Researcher: This site on Lactococcus exodeoxyribonuclease VIII mixes greasy helical side chains with acidic and polar ones. How can a nanobody cover the first kind while accommodating the second?

The target is: MDIIVDLETLGTDVDSTVIQIAASEFDITTGKLVGQPFNECVDLHYVPEIKASGSTLKFWLGHPENQKVIRDIVARGESARNSEYQLWNAFFVWLMEKSIECDGKLKLWGNGISFDNMIIKHHLGNDYVGNGRYNQVVKFWNERDARTLVDMYCRKAKISDRDFKNSIPNENKHDAMSDIIWEAKFLSAAYNGLDFKEKQDEEV

The starting nanobody, our first template, is: QVQLVESGGGLVQPGRSLRLSCAASGYTTSKFVMAWYRQAPGKQRELVASISSKGKTLYADSVKGRFTISRDNGKNTVYLQMNSLKPEDTAVYYCNVLIFDYWGQGTQVTVSS

In silico complex, binder last:
């Protein structure tokens, strides 16, 4: 089972405050999300200690479109009244149900694993339940990096990663739910583009 | 007001069986993932078995084929059938709703010759 995840954060460190989590099962051959997605935002009022970086705050504040996205994320978190604990616990429960469905063979795709998966591991993988909760739902050999697949395709196609990703529309960029829809599509495009051509394709 | 009570532990010889029960009170558990954890002396608590809201099960490799998790929603109870017990299964066993704050006191299982 392939799961795509995206995080929106106030910083880039593993302990940075996460303001939105979006995740879904997806079909890499079609680029479509499958089943019920996870899409939850935190109420910043209930975050006991906000951890942010200047560069990430400048990113959110530096462009009108990014300002609109973060305002919507914050408003949804306030409406849901999700504490930081409630957000991460709900995400763990969702991942556990998916892991059970696939007999513990859940593949978690991050963009990339040094950001998304590391931040998730920090919030789930510490020992406040006795063993790292991340290890209960995702085995380390089942981590997947979207950047690796994109790089493999883009080298073969002789296109930059940026130009390839930008060729696929993202309707609400930097909203995590819109981002996983976009990521599932470009991963599928990269995956199918790595198929060896048949004689009629004429591709070199 | 929300309580989980584990029972059915004891001292048994290797190769024998035990059935653990976890009775929940103060809420209905049928819509939640339920799990059994165990903690041996000097070790961290580990996941043993889980059962989804839809009744699908997952086991740790160390117990797969020997242990069976089940639920009776009518009794608001989760069970762990432990067959072919080994000395390595010696631990305090805890049930958990996948809500962090709902842990019972546990039940001791001791497997010794």

Modeller: The structures and outcomes here are computed, so they are plausible but untested. Numbering runs sequentially along each chain, without an antibody scheme, and all mutations are in the binder.

Researcher: Consider V33→A/L58→F. Does it raise, lower or preserve predicted binding?

Modeller: It lowers it sharply. In the template, CDR1's V33 rests on target E97 and I100, and CDR2's L58 on target I100, D103 and G104. The variant cannot be placed reliably. Alanine may leave a gap, or phenylalanine may crowd the target's loop.

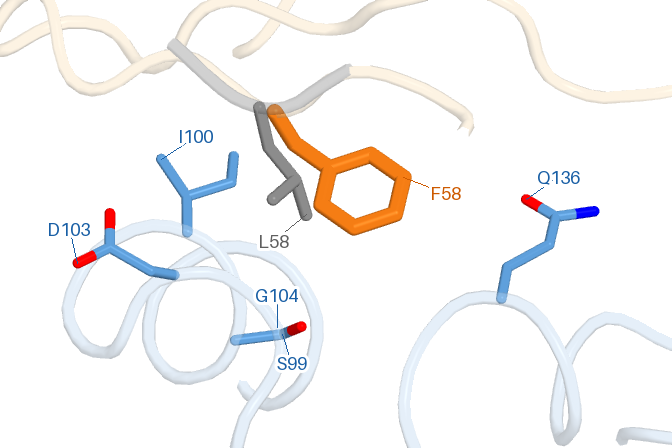
L58→F overlaid on the template's pose near target I100, D103 and G104, with the old side chain gray, the new one orange and the target blue. Throughout, dashed lines are the polar contacts of just the one model drawn; the text goes by what most predictions agree on, which may be fewer bonds.

Researcher: Suppose I say S52→D would impair recognition. True?

Modeller: True, the predicted loss is large. S52 in CDR2 touches target I100, while aspartate leaves no dependable pose. Its charge probably repels the target's nearby E97.

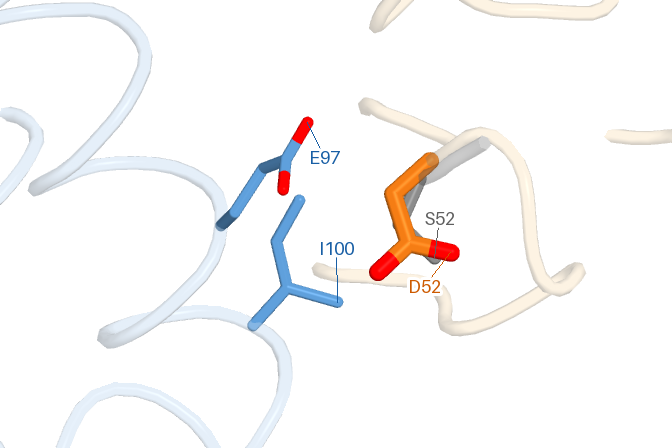
S52→D overlaid on the template's pose, with target E97 and I100.

Researcher: Rate S50→L/F100→K: helps, hurts or neutral?

Modeller: It hurts predicted binding. CDR2's S50 grazes target M96 and I100, and CDR3's F100 grazes target Y85 and N89. The variant's placement is uncertain, and either the added bulk or the new charge could be responsible.

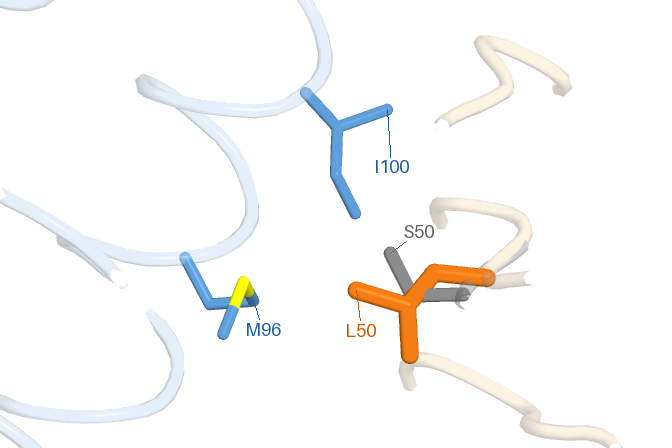
S50→L beside target M96 and I100.

Researcher: Does K54→T/L58→F favour binding or disfavour it?

Modeller: It strongly disfavours it in the model, leaving no clear pose. K54 in CDR2 has no lasting target contact, so suspicion falls on replacing the well-packed L58, although phenylalanine is not tested alone.

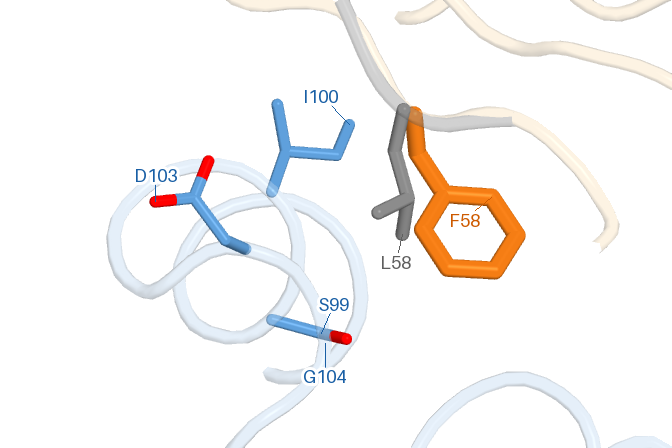
L58→F overlaid on the template's pose, with target S99, I100, D103 and G104.

Researcher: Take S52→N. Does predicted binding rise, fall or hold?

Modeller: It rises, and this becomes the template. Asparagine keeps serine's contact with target I100, and the binder's D101 in CDR3 gains a hydrogen bond to target Y85. Unlike aspartate, a neutral amide can donate hydrogen bonds, which may suit the acidic surroundings.

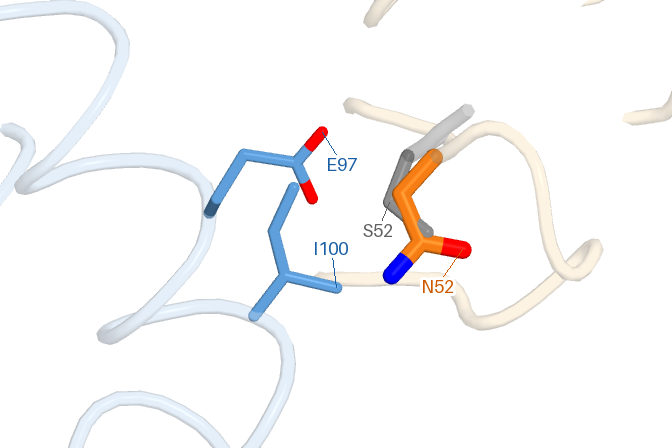
S52→N beside target E97 and I100.

Researcher: D101→N would impair recognition. True or false?

Modeller: False; predicted recognition improves, and the mutation joins the template. Both side chains hydrogen-bond to target Y85, so the contacts don't explain the gain. Perhaps a neutral group is easier to bury against an acidic target.

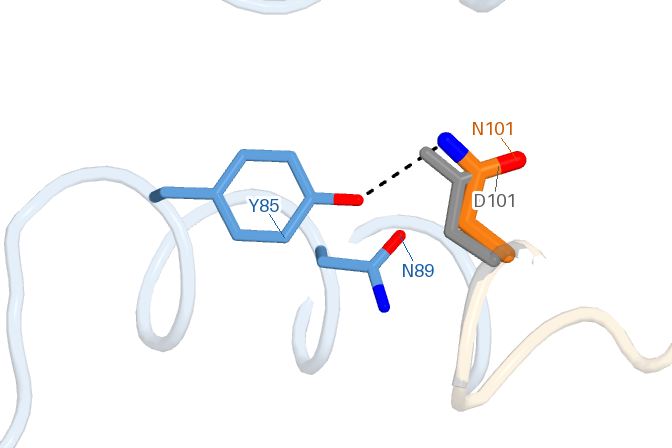
D101→N beside target Y85 and N89.

Researcher: How would you rate V33→S/F100→M?

Modeller: It hurts predicted binding badly, with no settled pose. The binder's F100 only brushes target N89, whereas V33 lies against target E97 and I100. Losing valine's nonpolar surface is the likelier cause, though the mutations come together.

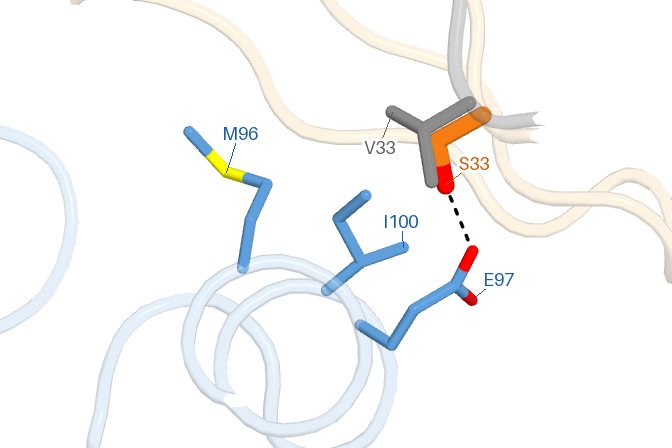
V33→S beside target M96, E97 and I100.

Researcher: Is S50→R favourable or unfavourable?

Modeller: Very unfavourable, the model says. Serine just reaches target M96 and I100, and with arginine the complex is no longer well defined. A long, charged side chain probably fits poorly against that hydrophobic pair.

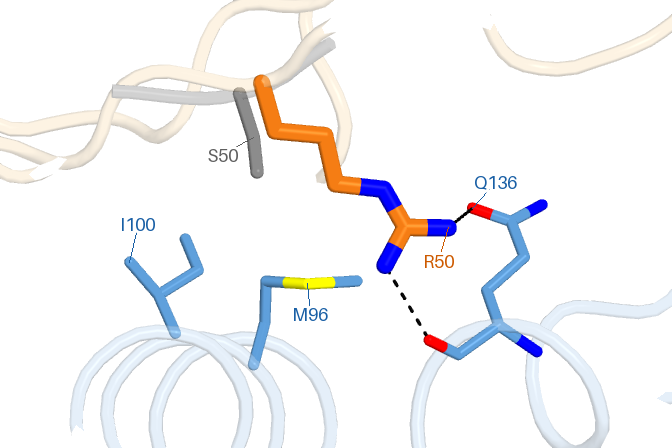
S50→R with target M96, I100 and Q136.

Researcher: Consider L58→A. Is binding raised, lowered or preserved?

Modeller: Predicted binding drops steeply, and no convincing pose remains. This isolates position 58. Alanine presumably cannot span target I100, D103 and G104 as leucine does.

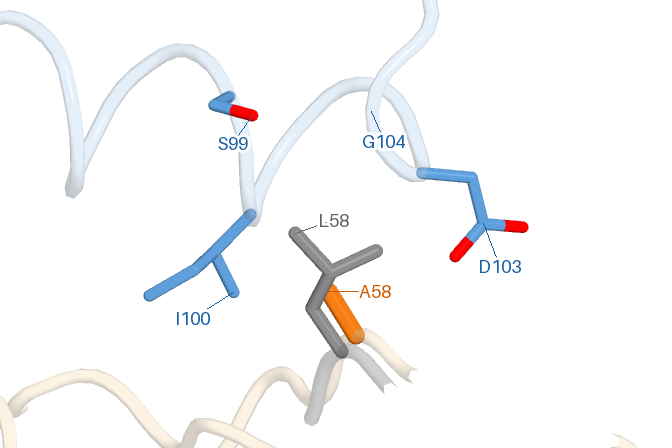
L58→A with target S99, I100, D103 and G104.

Researcher: Would it be true to say N101→L impairs recognition?

Modeller: Yes, as predicted it does. Leucine lies against target Y85 and N89 but gives up the hydrogen bond to Y85. Greasy contact seems a poor exchange at this polar spot.

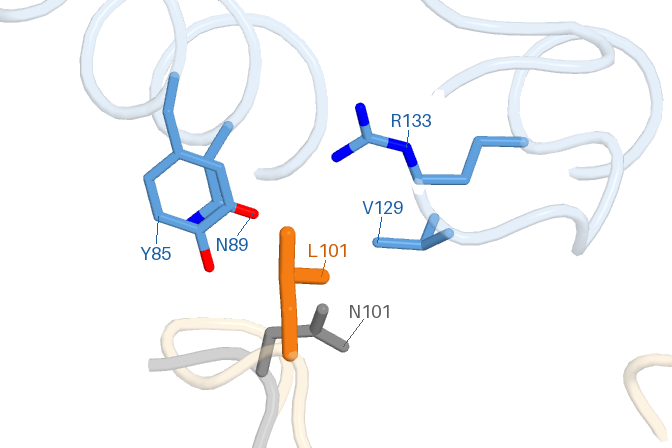
N101→L with target Y85, N89, V129 and R133.

Researcher: Rate S50→T: a help, a hindrance or neutral?

Modeller: Neutral in the prediction, so the template keeps serine. Threonine turns a glancing contact with target M96 into proper packing, but the binder's V33 loses touch with target I100. The two effects may cancel.

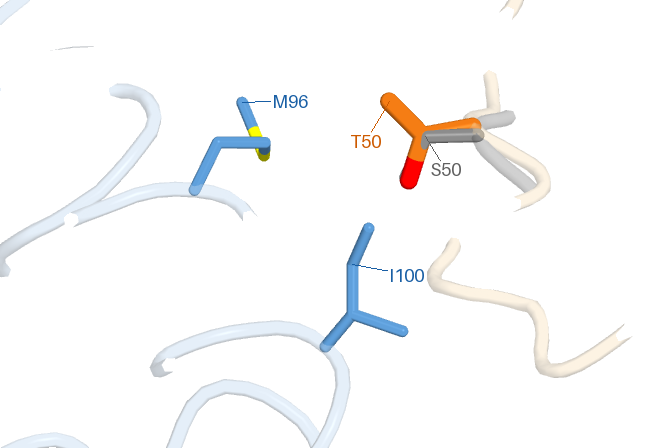
S50→T beside target M96 and I100.

Researcher: Does N101→R favour binding or work against it?

Modeller: It works heavily against predicted binding. Arginine keeps the hydrogen bond to target Y85 and also leans on that residue, so the contacts alone don't account for this. Its length or charge may be unwelcome.

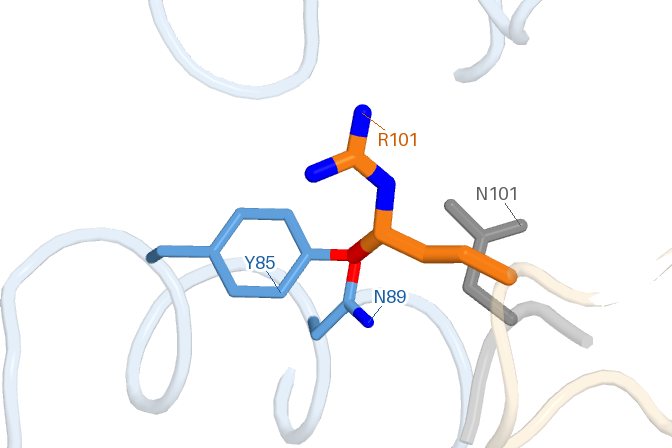
N101→R beside target Y85 and N89.

Researcher: Take L58→V/L98→R. Does binding go up, go down or stay level?

Modeller: Far down in the model, with no trustworthy pose. CDR3's L98 covers target F92 and M96, and its backbone hydrogen-bonds to target N89. Arginine would bring charge onto that greasy patch, while valine shortens the reach of position 58. Either could do the damage.

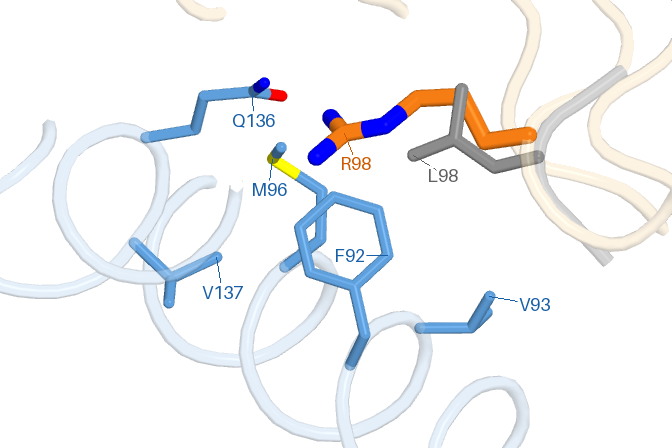
L98→R overlaid on the template's pose, with target F92, V93, M96, Q136 and V137.

Researcher: My claim is that N52→D/N101→H would impair recognition. True?

Modeller: True, and severely, as the prediction no longer finds a firm pose. In this template N52 touches target I100 and hydrogen-bonds to target E97, while N101 bonds to target Y85. Aspartate at 52 already fares poorly alone, so histidine's share is unknown.

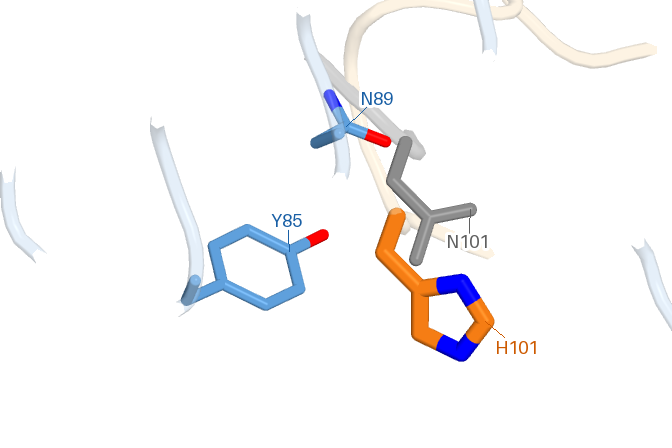
N101→H overlaid on the template's pose, with target Y85 and N89.

Researcher: Does K56→G/L58→S rate as helpful, harmful or neutral?

Modeller: Very harmful to predicted binding. CDR2's K56 lies along target I100 and E101, hydrogen-bonds to the backbone of that E101, and forms a salt bridge with target D103. Removing it along with leucine's bulk probably releases the target's loop, and the variant has no reliable placement.

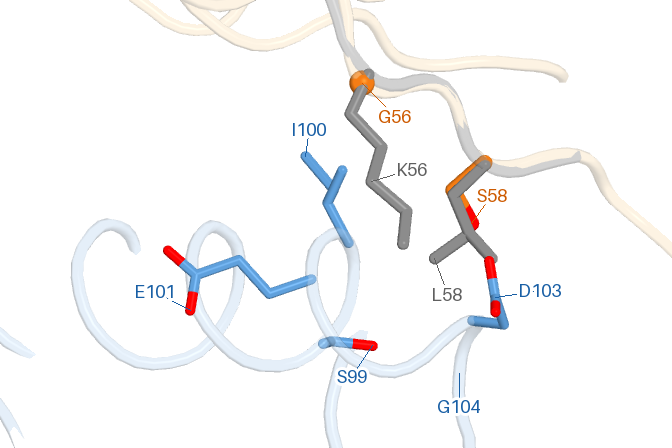
K56→G/L58→S overlaid on the template's pose, with target S99, I100, E101, D103 and G104.

Researcher: Does V33→I/I99→V favour binding or disfavour it?

Modeller: It greatly favours predicted binding, and both mutations enter the template. I33 keeps valine's contacts with target E97 and I100 and adds target M96, while the binder's N52 now also packs against E97. In CDR3, V99 retains the backbone hydrogen bond to target N89 but loses isoleucine's contact with target V93. Fuller packing at 33 is a plausible reason, but neither mutation is isolated.

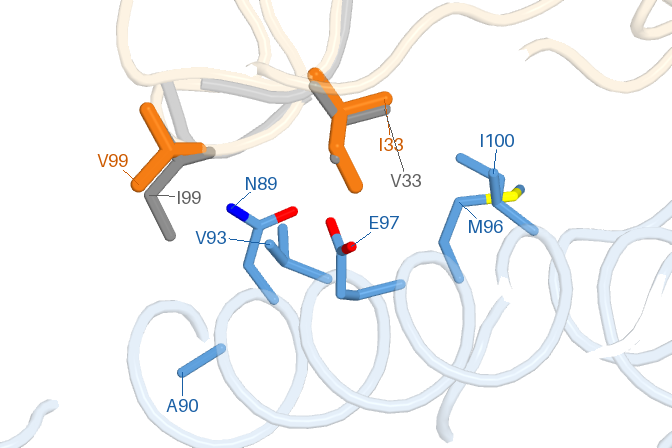
V33→I/I99→V with target N89, A90, V93, M96, E97 and I100.

Researcher: Consider I33→K/K56→R. Does it strengthen, weaken or preserve binding?

Modeller: Predicted binding weakens drastically, and the pose is unresolved. Lysine at 33 might pair with target E97, but it puts charge where isoleucine covers target M96 and I100. Arginine at 56 keeps the charge yet may disturb lysine's fit with target E101 and D103.

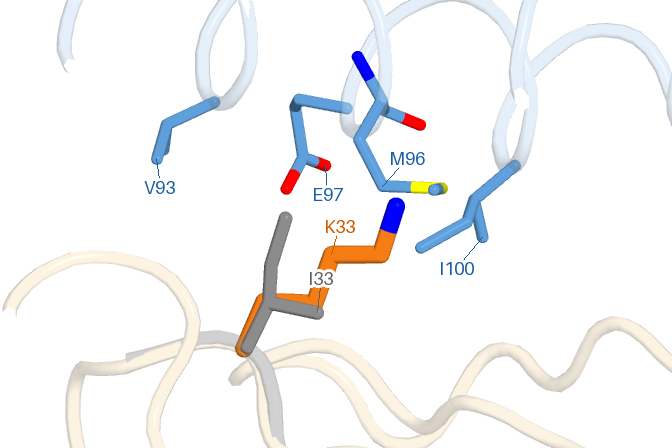
I33→K overlaid on the template's pose, with target V93, M96, E97 and I100.

Researcher: T28→S would impair recognition. Is that true?

Modeller: No; predicted recognition stays about level, and the template is unchanged. Neither residue at this CDR1 position keeps a contact with the target.

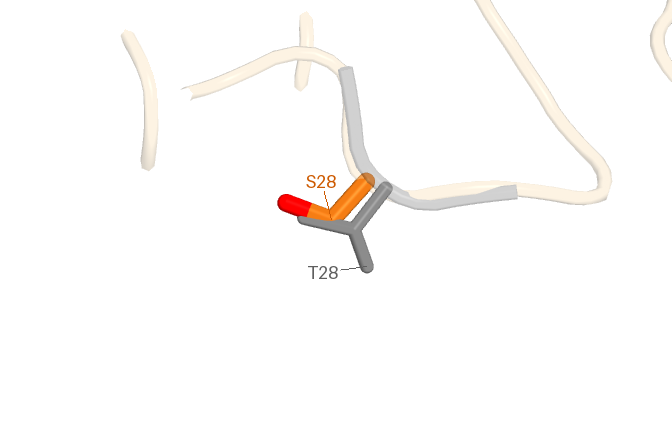
T28→S, with no target residue near enough to draw.

Researcher: Which design comes out best overall?

Modeller: The one carrying V33→I/S52→N/I99→V/D101→N. It is predicted to bind far better than the start, with a well-defined interface.

Its sequence is: QVQLVESGGGLVQPGRSLRLSCAASGYTTSKFIMAWYRQAPGKQRELVASINSKGKTLYADSVKGRFTISRDNGKNTVYLQMNSLKPEDTAVYYCNVLVFNYWGQGTQVTVSS

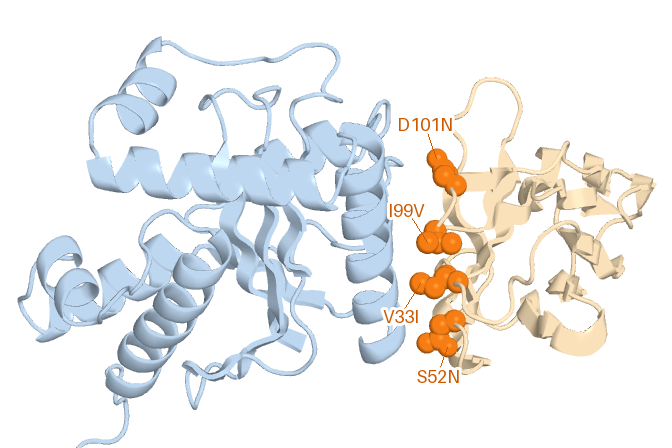
The final complex, with the target pale blue, the binder pale orange and the side chains that differ from the start as orange spheres.

Researcher: What does this target want from a binder?

Modeller: The predictions favour hydrophobic cover for the target's F92, M96 and I100, supplied by the binder's I33, L58 and L98. Around that, they favour neutral amides at binder positions 52 and 101, hydrogen-bonding to target E97 and Y85, and lysine at 56 pairing with target D103. The backbone at binder 98 and 99 holds target N89, while framework Y37 and L47 meet target Q136. Position 50 does best small, as serine or threonine.

They disfavour acid at 52, arginine at 50, leucine or arginine at 101, and alanine at 58. On evidence from paired mutations only, they also warn against shrinking 33, placing a ring at 58, or putting charge at 33 or 98.